Interviewer: The starting design is an antibody Fv against TreT, numbered sequentially along each chain.

Starting design: VH: QVQLQESGPGLVKPSQTLSLTCSFSGFGSLLSLTAIGWIRQPSGKGLEWLAYIRLSGFTVYNPSLKSRLTISKDTSKNQVSLKITSVTAADTAVYFCARDELLVFAYWGQGTLVTVSS VL: DIQMTQSTSSLSASVGDRVTITCRASQRISNRLAWYQQKPGKAVKLLIYYAEFLQSGVPSRFSGSGSGTDYTLTISSLQQEDFATYFCQQYFVIPYTFGQGTKLEIK

TreT target: MKNTVKEMANGNTKLERLLVLAIEEAVMTELTEYDALDKYNHLEQQLLNNETLTQAERKPSNIDYSTYEGATLAQDKAEHFTNVILNHMNKEQFEQMIMDIETLEFNAEQMLF

In silico complex, binder last:
Amino acid sequence: MKNTVKEMANGNTKLERLLVLAIEEAVMTELTEYDALDKYNHLEQQLLNNETLTQAERKPSNIDYSTYEGATLAQDKAEHFTNVILNHMNKEQFEQMIMDIETLEFNAEQMLF
Amino acid sequence: QVQLQESGPGLVKPSQTLSLTCSFSGFGSLLSLTAIGWIRQPSGKGLEWLAYIRLSGFTVYNPSLKSRLTISKDTSKNQVSLKITSVTAADTAVYFCARDELLVFAYWGQGTLVTVSS
Amino acid sequence: DIQMTQSTSSLSASVGDRVTITCRASQRISNRLAWYQQKPGKAVKLLIYYAEFLQSGVPSRFSGSGSGTDYTLTISSLQQEDFATYFCQQYFVIPYTFGQGTKLEIK
């Protein structure tokens, strides 16, 4: 996804940063509101092992994301998984597992207007 | 394009339920991450976040007020409502609704004054 | 809860001055920091989000900086329309909390 984000930004450094932030905030929201830690751990394992990506059943994490400790953990994980997405996921995999490219672009553009 | 307008009762008696409505226009987001939130400001004082609701229906409340708050949406009417039960003079404030875009409350209404008085 | 502290409640300045307003969080907030402008009888206006990004339609004389717990809003050349109250807000963890505000007054 790193090259896809660069192509979408087309030399606009602010847009490139906002595209990455939009990915990170989407991951953060899934972690904290949908308790998606097991989903993202499974996704990372599949990517690193060069496996076909599948939807996994989500196991509860038992993390209270409303606490400072839970929010800090979610932020650290969101940064980590964003780096995994950027470095190991292609456009087709991203659209399968995370969101459509048009949706990503729309989110980043809302931050600009 | 994006506009928000608060509607409220103006005056509410102590112990009653305060009901507020936020009407919004400009369907700027197709995403479940967009939210409408409520913030209040007592006269001459700071801002206090109350709650938000995402278009997906996920709700988040200020923990100190959670037992008295209910936020809901009616997507067919482009409205979000906030109810506050058992009001006191401490609930006298200007009430704002605001639209959250991914990161922050980017668009605010003008506010509506609610006074709690006998 | 994360407390947001604006140590200066009122600041006097002249048109053309460079003005800085500071905000301190009681704990790290990972740059989830916004700045707002409020004028009497007007809707609250977002200026800065994620500590440093300028909201659309906000003049380039406004800028934000900082990290960790210490954040600043800077107005590089104060204009007549910039006399207002400025609030910081954290949105890292609930309850989302605001600073007490800094009122910027004409000198």

How does it sit?

Designer: It lies across a mostly helical surface. Heavy-chain Tyr52, Arg54 and Phe58 gather around target Glu33, while heavy-chain Leu102 meets target Asn107 and Met111. Light-chain CDR-L2 and neighboring Tyr49 cover target Lys14, Arg17, Leu18, Leu21, Met111 and Phe113. CDR-L1 and CDR-L3 hold the target stretch from Ser66 to Gln75. All the structures here are computed, so every effect on binding is a prediction rather than a measurement.

Interviewer: What does heavy-chain G28S do in CDR-H1?

Designer: The glycine only grazes target Phe106 and Gln110, and the replacement is expected to make little difference. Serine and heavy-chain Leu31 both settle against Phe106, apparently without adding much.

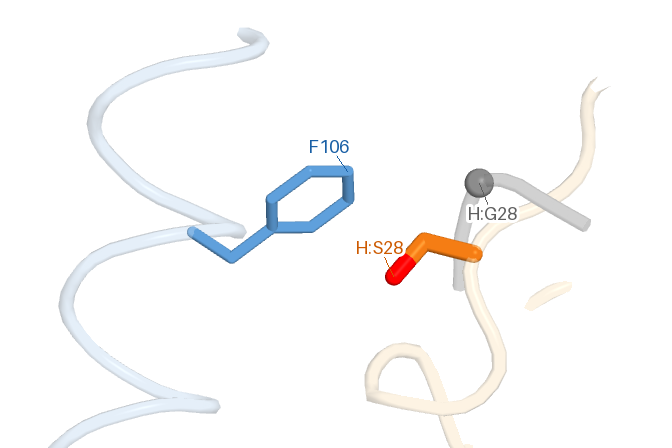
Heavy-chain G28S beside target Phe106, with the old residue gray, the new one orange and the target blue. Throughout, dashed lines are the polar contacts of just the one model drawn; the discussion ignores those that don't recur across predictions.

Interviewer: And heavy-chain L103G, in CDR-H3?

Designer: Leucine makes only slight contact with target Glu25. Even so, glycine is expected to hurt badly, and no reliable bound arrangement emerges. Perhaps the loop needs a side chain here to fill space or limit its flexibility.

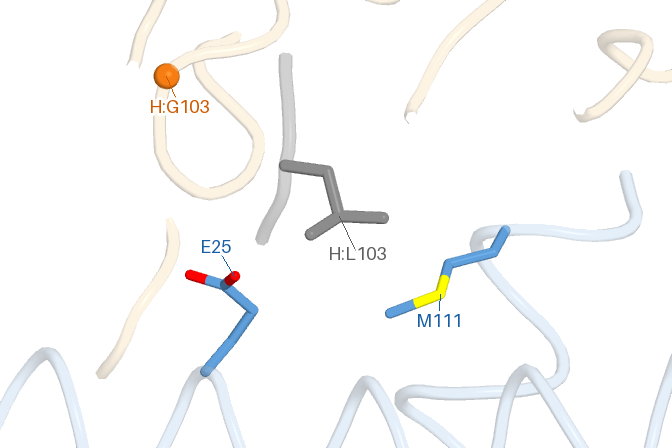
Heavy-chain L103G with target Glu25 and Met111.

Interviewer: How does light-chain F92Y fare?

Designer: This CDR-L3 phenylalanine rests against target Tyr68, Ala71, Thr72 and Gln75. Predicted binding stays about level. Tyrosine keeps the Tyr68 and Gln75 contacts, which suggests that some of the original packing is dispensable.

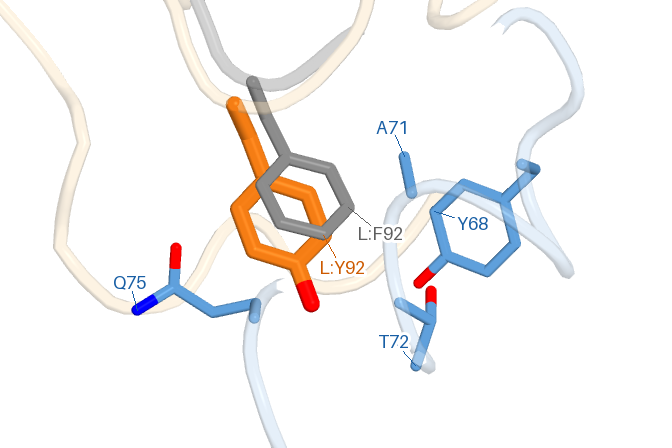
Light-chain F92Y among target Tyr68, Ala71, Thr72 and Gln75.

Interviewer: What about light-chain S56W, in CDR-L2?

Designer: Serine sits against target Phe113, and tryptophan is expected neither to help nor to hurt. It retains that contact and forms a backbone-to-backbone hydrogen bond with target Leu112. The large ring seems to offer little extra.

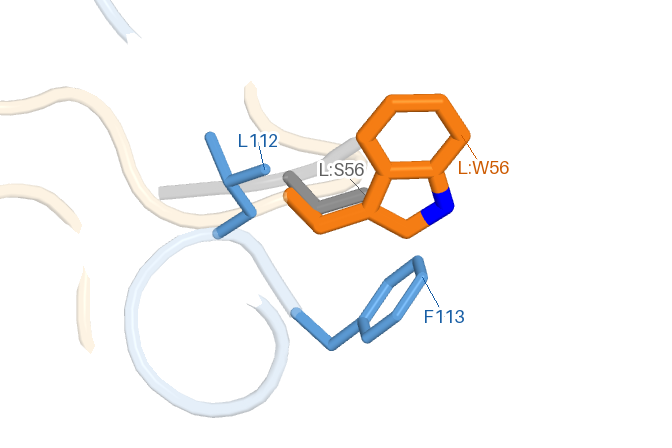
Light-chain S56W beside target Leu112 and Phe113.

Interviewer: Suppose the replacement is heavy-chain L33F.

Designer: That CDR-H1 leucine just brushes target Thr29. No real change in binding is expected. Phenylalanine packs against target Ala26 and Thr29, so added contact alone need not make a better candidate.

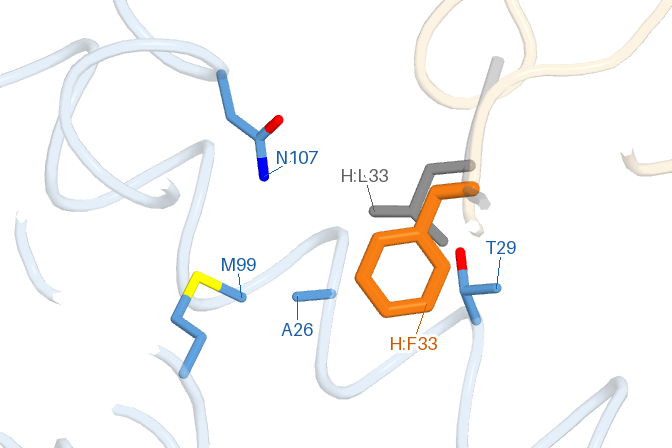
Heavy-chain L33F with target Ala26, Thr29, Met99 and Asn107.

Interviewer: What happens with light-chain F92K?

Designer: It removes the ring lying on target Tyr68, Ala71, Thr72 and Gln75, and the expected effect is neutral. Lysine packs against Tyr68 and Thr72 and hydrogen-bonds to Thr72 and Gln75. Elsewhere, light-chain Arg32 loses its salt bridge to target Glu25, so gains and losses may cancel.

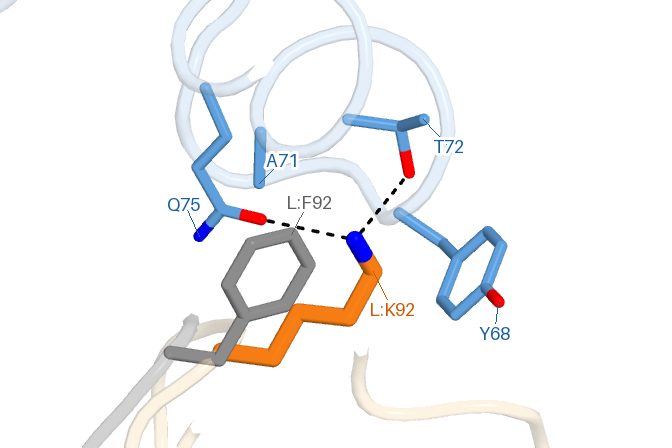
Light-chain F92K among target Tyr68, Ala71, Thr72 and Gln75.

Interviewer: And heavy-chain R54H, in CDR-H2?

Designer: Arginine forms a salt bridge with target Glu33. Replacing it is expected to hurt severely, and the candidate cannot be placed on the target with confidence. Histidine is shorter and mostly uncharged, so it probably cannot sustain that pairing.

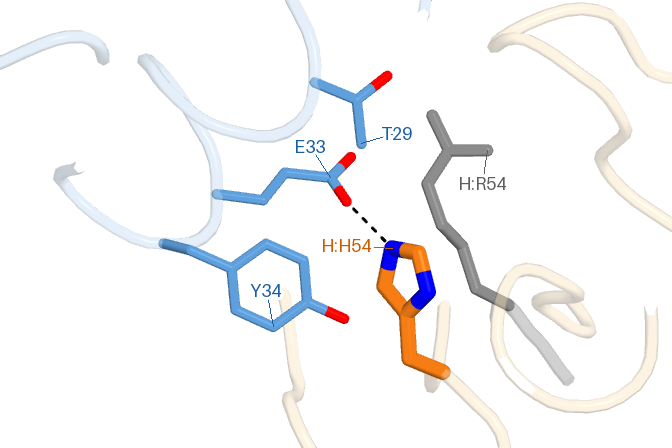
Heavy-chain R54H near target Thr29, Glu33 and Tyr34.

Interviewer: What comes of light-chain F53R?

Designer: This CDR-L2 phenylalanine covers target Lys14, Arg17, Leu18 and Leu21. Arginine is expected to hurt. It still touches Leu21 but brings a positive charge close to Arg17. The antibody shifts, and heavy-chain Leu102 and light-chain Tyr49 lose target Met111. Charge repulsion is a plausible cause.

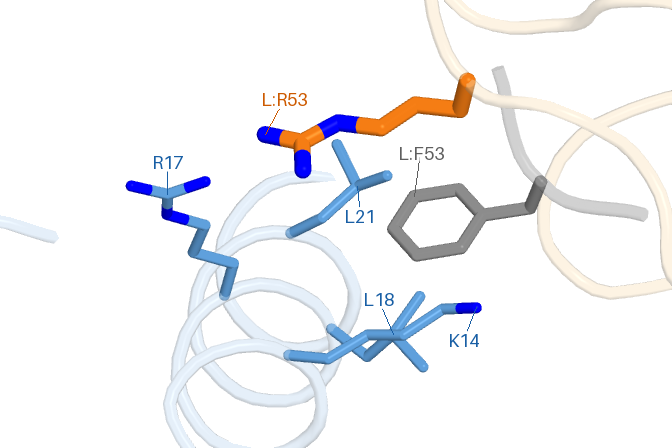
Light-chain F53R with target Lys14, Arg17, Leu18 and Leu21.

Interviewer: How about light-chain F92H?

Designer: Compared with phenylalanine on target Tyr68, Ala71, Thr72 and Gln75, histidine is expected to bind about equally well. It keeps all but Ala71 and hydrogen-bonds to Thr72. The position appears to accept varied chemistry.

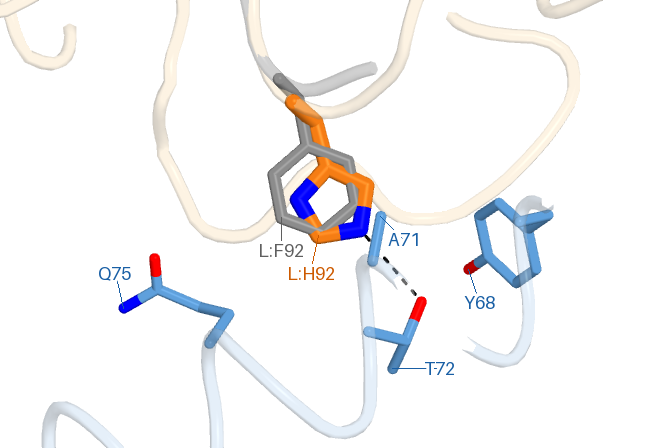
Light-chain F92H among target Tyr68, Ala71, Thr72 and Gln75.

Interviewer: What does light-chain Q55Y do?

Designer: The CDR-L2 glutamine scarcely reaches target Met111, and predicted binding is essentially unchanged. Tyrosine only skims target Gln110, so neither side chain seems to contribute much.

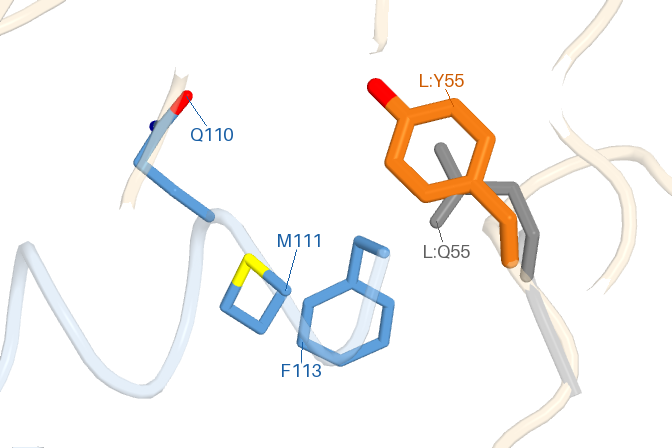
Light-chain Q55Y near target Gln110, Met111 and Phe113.

Interviewer: And light-chain V93R, in CDR-L3?

Designer: Valine nestles against target Tyr68 and Ala71. This replacement is expected to hurt greatly, leaving no dependable pose to inspect. A long, charged side chain may fit poorly where a compact, nonpolar one sits. The starting design remains the baseline.

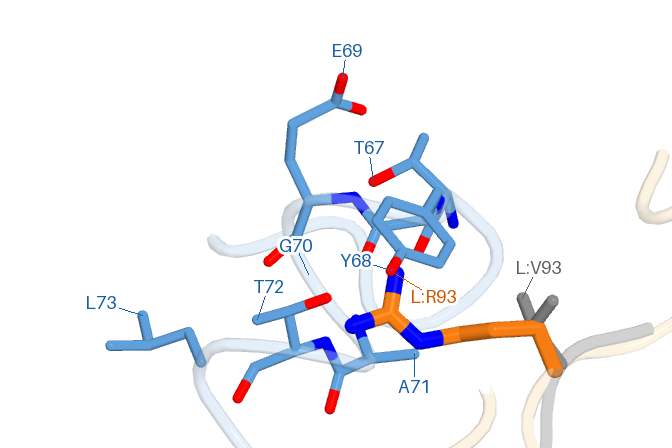
Light-chain V93R with the target stretch from Thr67 to Leu73.

Interviewer: How does light-chain F53M compare?

Designer: It replaces the ring on target Lys14, Arg17, Leu18 and Leu21, and it is expected to help. Methionine keeps all but Leu21. Elsewhere, heavy-chain Arg99 gains a hydrogen bond to target Gln110 and light-chain Ser56 meets target Leu112, although light-chain Tyr49 loses its hydrogen bond to the target Met111 backbone. A flexible, uncharged side chain may let the interface settle better. This candidate becomes the baseline.

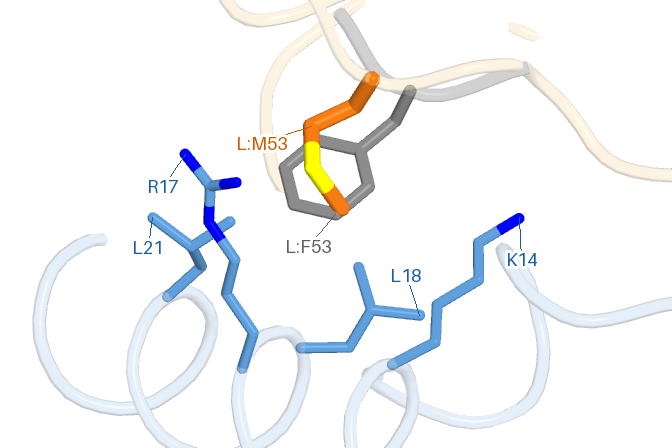
Light-chain F53M with target Lys14, Arg17, Leu18 and Leu21.

Interviewer: On that baseline, what about light-chain Y49S?

Designer: This framework tyrosine lies against target Leu18 and Met111. Serine is expected to hurt. It makes no lasting target contact, and the bond from heavy-chain Arg99 to target Gln110 disappears. Serine is probably too small to span those nonpolar residues, so tyrosine stays.

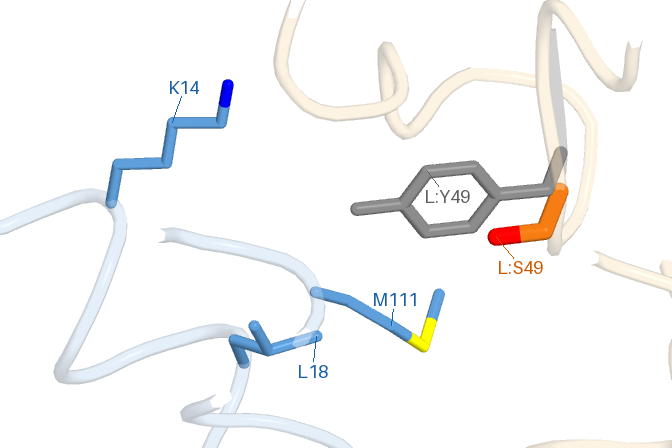
Light-chain Y49S near target Lys14, Leu18 and Met111.

Interviewer: What follows from heavy-chain F58R?

Designer: The CDR-H2 phenylalanine leans on target Glu33, and arginine is expected to leave binding much as it is. It keeps the packing and hydrogen-bonds to the Glu33 backbone, without forming a salt bridge. Hydrogen bonds to target Gln110 and Lys14 are lost elsewhere, possibly offsetting the gain. The baseline stands.

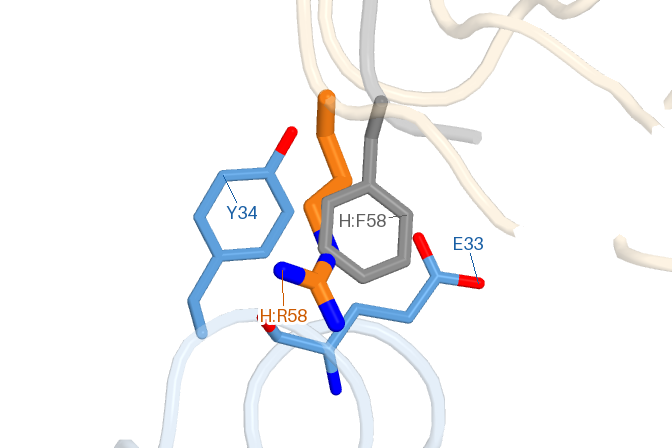
Heavy-chain F58R beside target Glu33 and Tyr34.

Interviewer: And light-chain R32K, in CDR-L1?

Designer: In the baseline, arginine forms a salt bridge with target Glu24, and both packs against and hydrogen-bonds to target Gln75. Lysine is expected to help. It retains only the Gln75 hydrogen bond, while heavy-chain Leu33 gains contact with target Asn107. These contacts do not readily explain the improvement. The replacement joins light-chain F53M in the baseline.

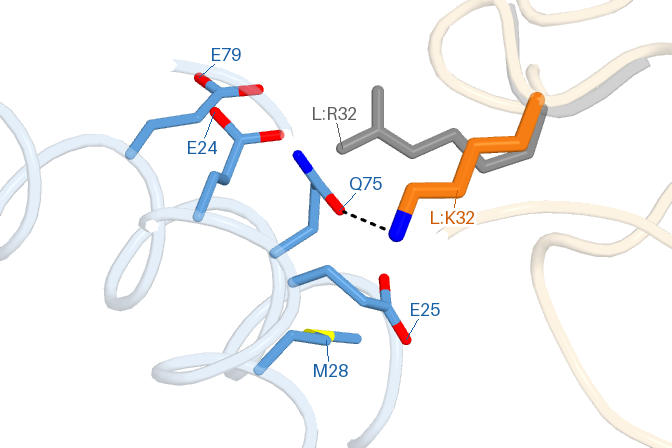
Light-chain R32K with target Glu24, Glu25, Met28, Gln75 and Glu79.

Interviewer: What does light-chain K32L do at the same position?

Designer: It removes the lysine bonded to target Gln75 and is expected to hurt a great deal. Leucine hardly reaches Gln75, the antibody moves, and packing on target Asn107 and Met111 is lost. With glutamates nearby, this site probably prefers a positive hydrogen-bond donor, as both arginine and lysine are. Lysine is kept.

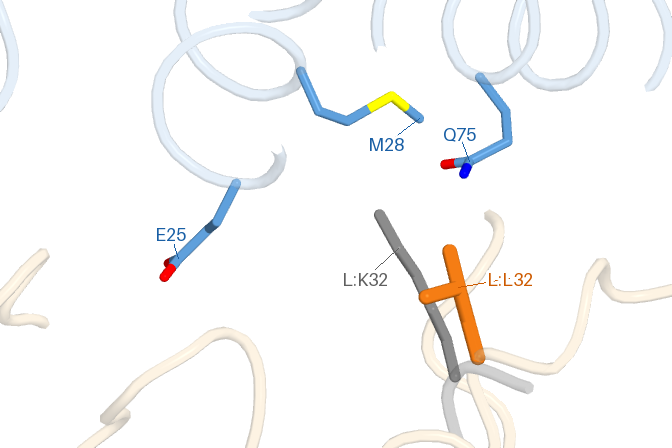
Light-chain K32L with target Glu25, Met28 and Gln75.

Interviewer: How does heavy-chain L103R fare?

Designer: In the current baseline, this leucine packs against target Glu25. Arginine is expected to help, and it is carried forward. It lies along target Glu25 and Met28, forms salt bridges with Glu25 and Glu33, and hydrogen-bonds to Thr29 and Thr32, though light-chain Met53 loses target Lys14. Its length and charge likely suit this acidic helix face, where leucine offers only packing and glycine has no side chain to offer.

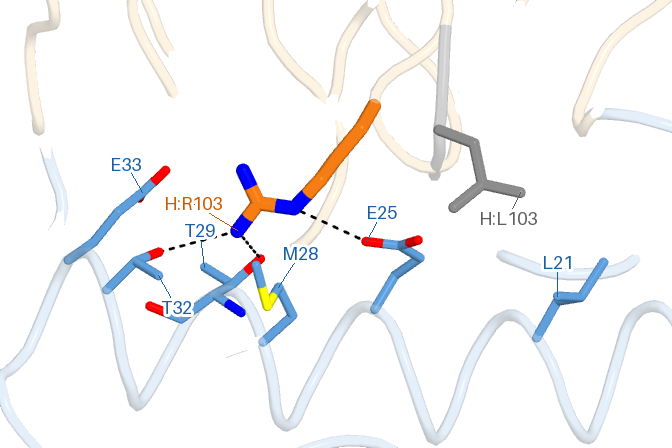
Heavy-chain L103R with target Leu21, Glu25, Met28, Thr29, Thr32 and Glu33.

Interviewer: Which candidate is best overall?

Designer: The one combining light-chain F53M and R32K with heavy-chain L103R. It is predicted to bind far better than the start, and its interface is modeled with confidence.

Its sequence is: VH: QVQLQESGPGLVKPSQTLSLTCSFSGFGSLLSLTAIGWIRQPSGKGLEWLAYIRLSGFTVYNPSLKSRLTISKDTSKNQVSLKITSVTAADTAVYFCARDELRVFAYWGQGTLVTVSS VL: DIQMTQSTSSLSASVGDRVTITCRASQRISNKLAWYQQKPGKAVKLLIYYAEMLQSGVPSRFSGSGSGTDYTLTISSLQQEDFATYFCQQYFVIPYTFGQGTKLEIK

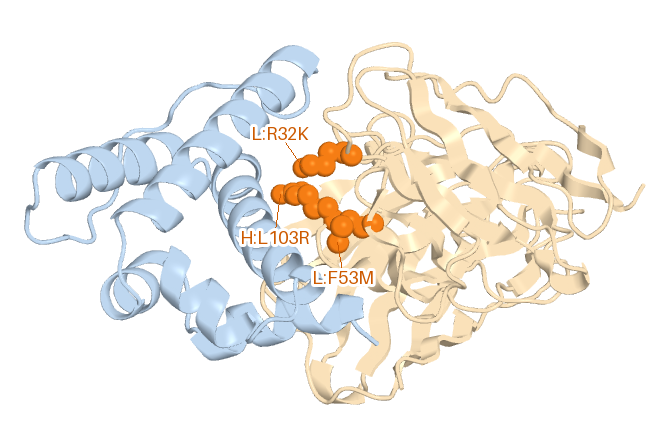
The whole final complex, with TreT pale blue, the antibody pale orange and the side chains that differ from the start as orange spheres.

Interviewer: So what does TreT want from a binder?

Designer: The predictions favor long, positive side chains facing its acidic helix: arginine at heavy-chain 54 for target Glu33, and at heavy-chain 103 for target Glu25 and Glu33. At light-chain 32 they favor a positive donor for target Gln75, with lysine ahead of arginine.

Elsewhere they favor uncharged packing: light-chain Tyr49 across target Leu18 and Met111, light-chain Met53 against target Arg17 and Leu18, and compact light-chain Val93 at target Ala71. Light-chain 92 tolerates several chemistries, while larger rings at light-chain 55 and 56 or heavy-chain 33 bring no clear benefit.

They argue against shrinking light-chain 49 to serine or heavy-chain 103 to glycine, and against giving up the charge at heavy-chain 54 or light-chain 32. They also disfavor arginine at light-chain 53 or 93, so positive charge is best placed where the target offers an acidic or hydrogen-bonding partner.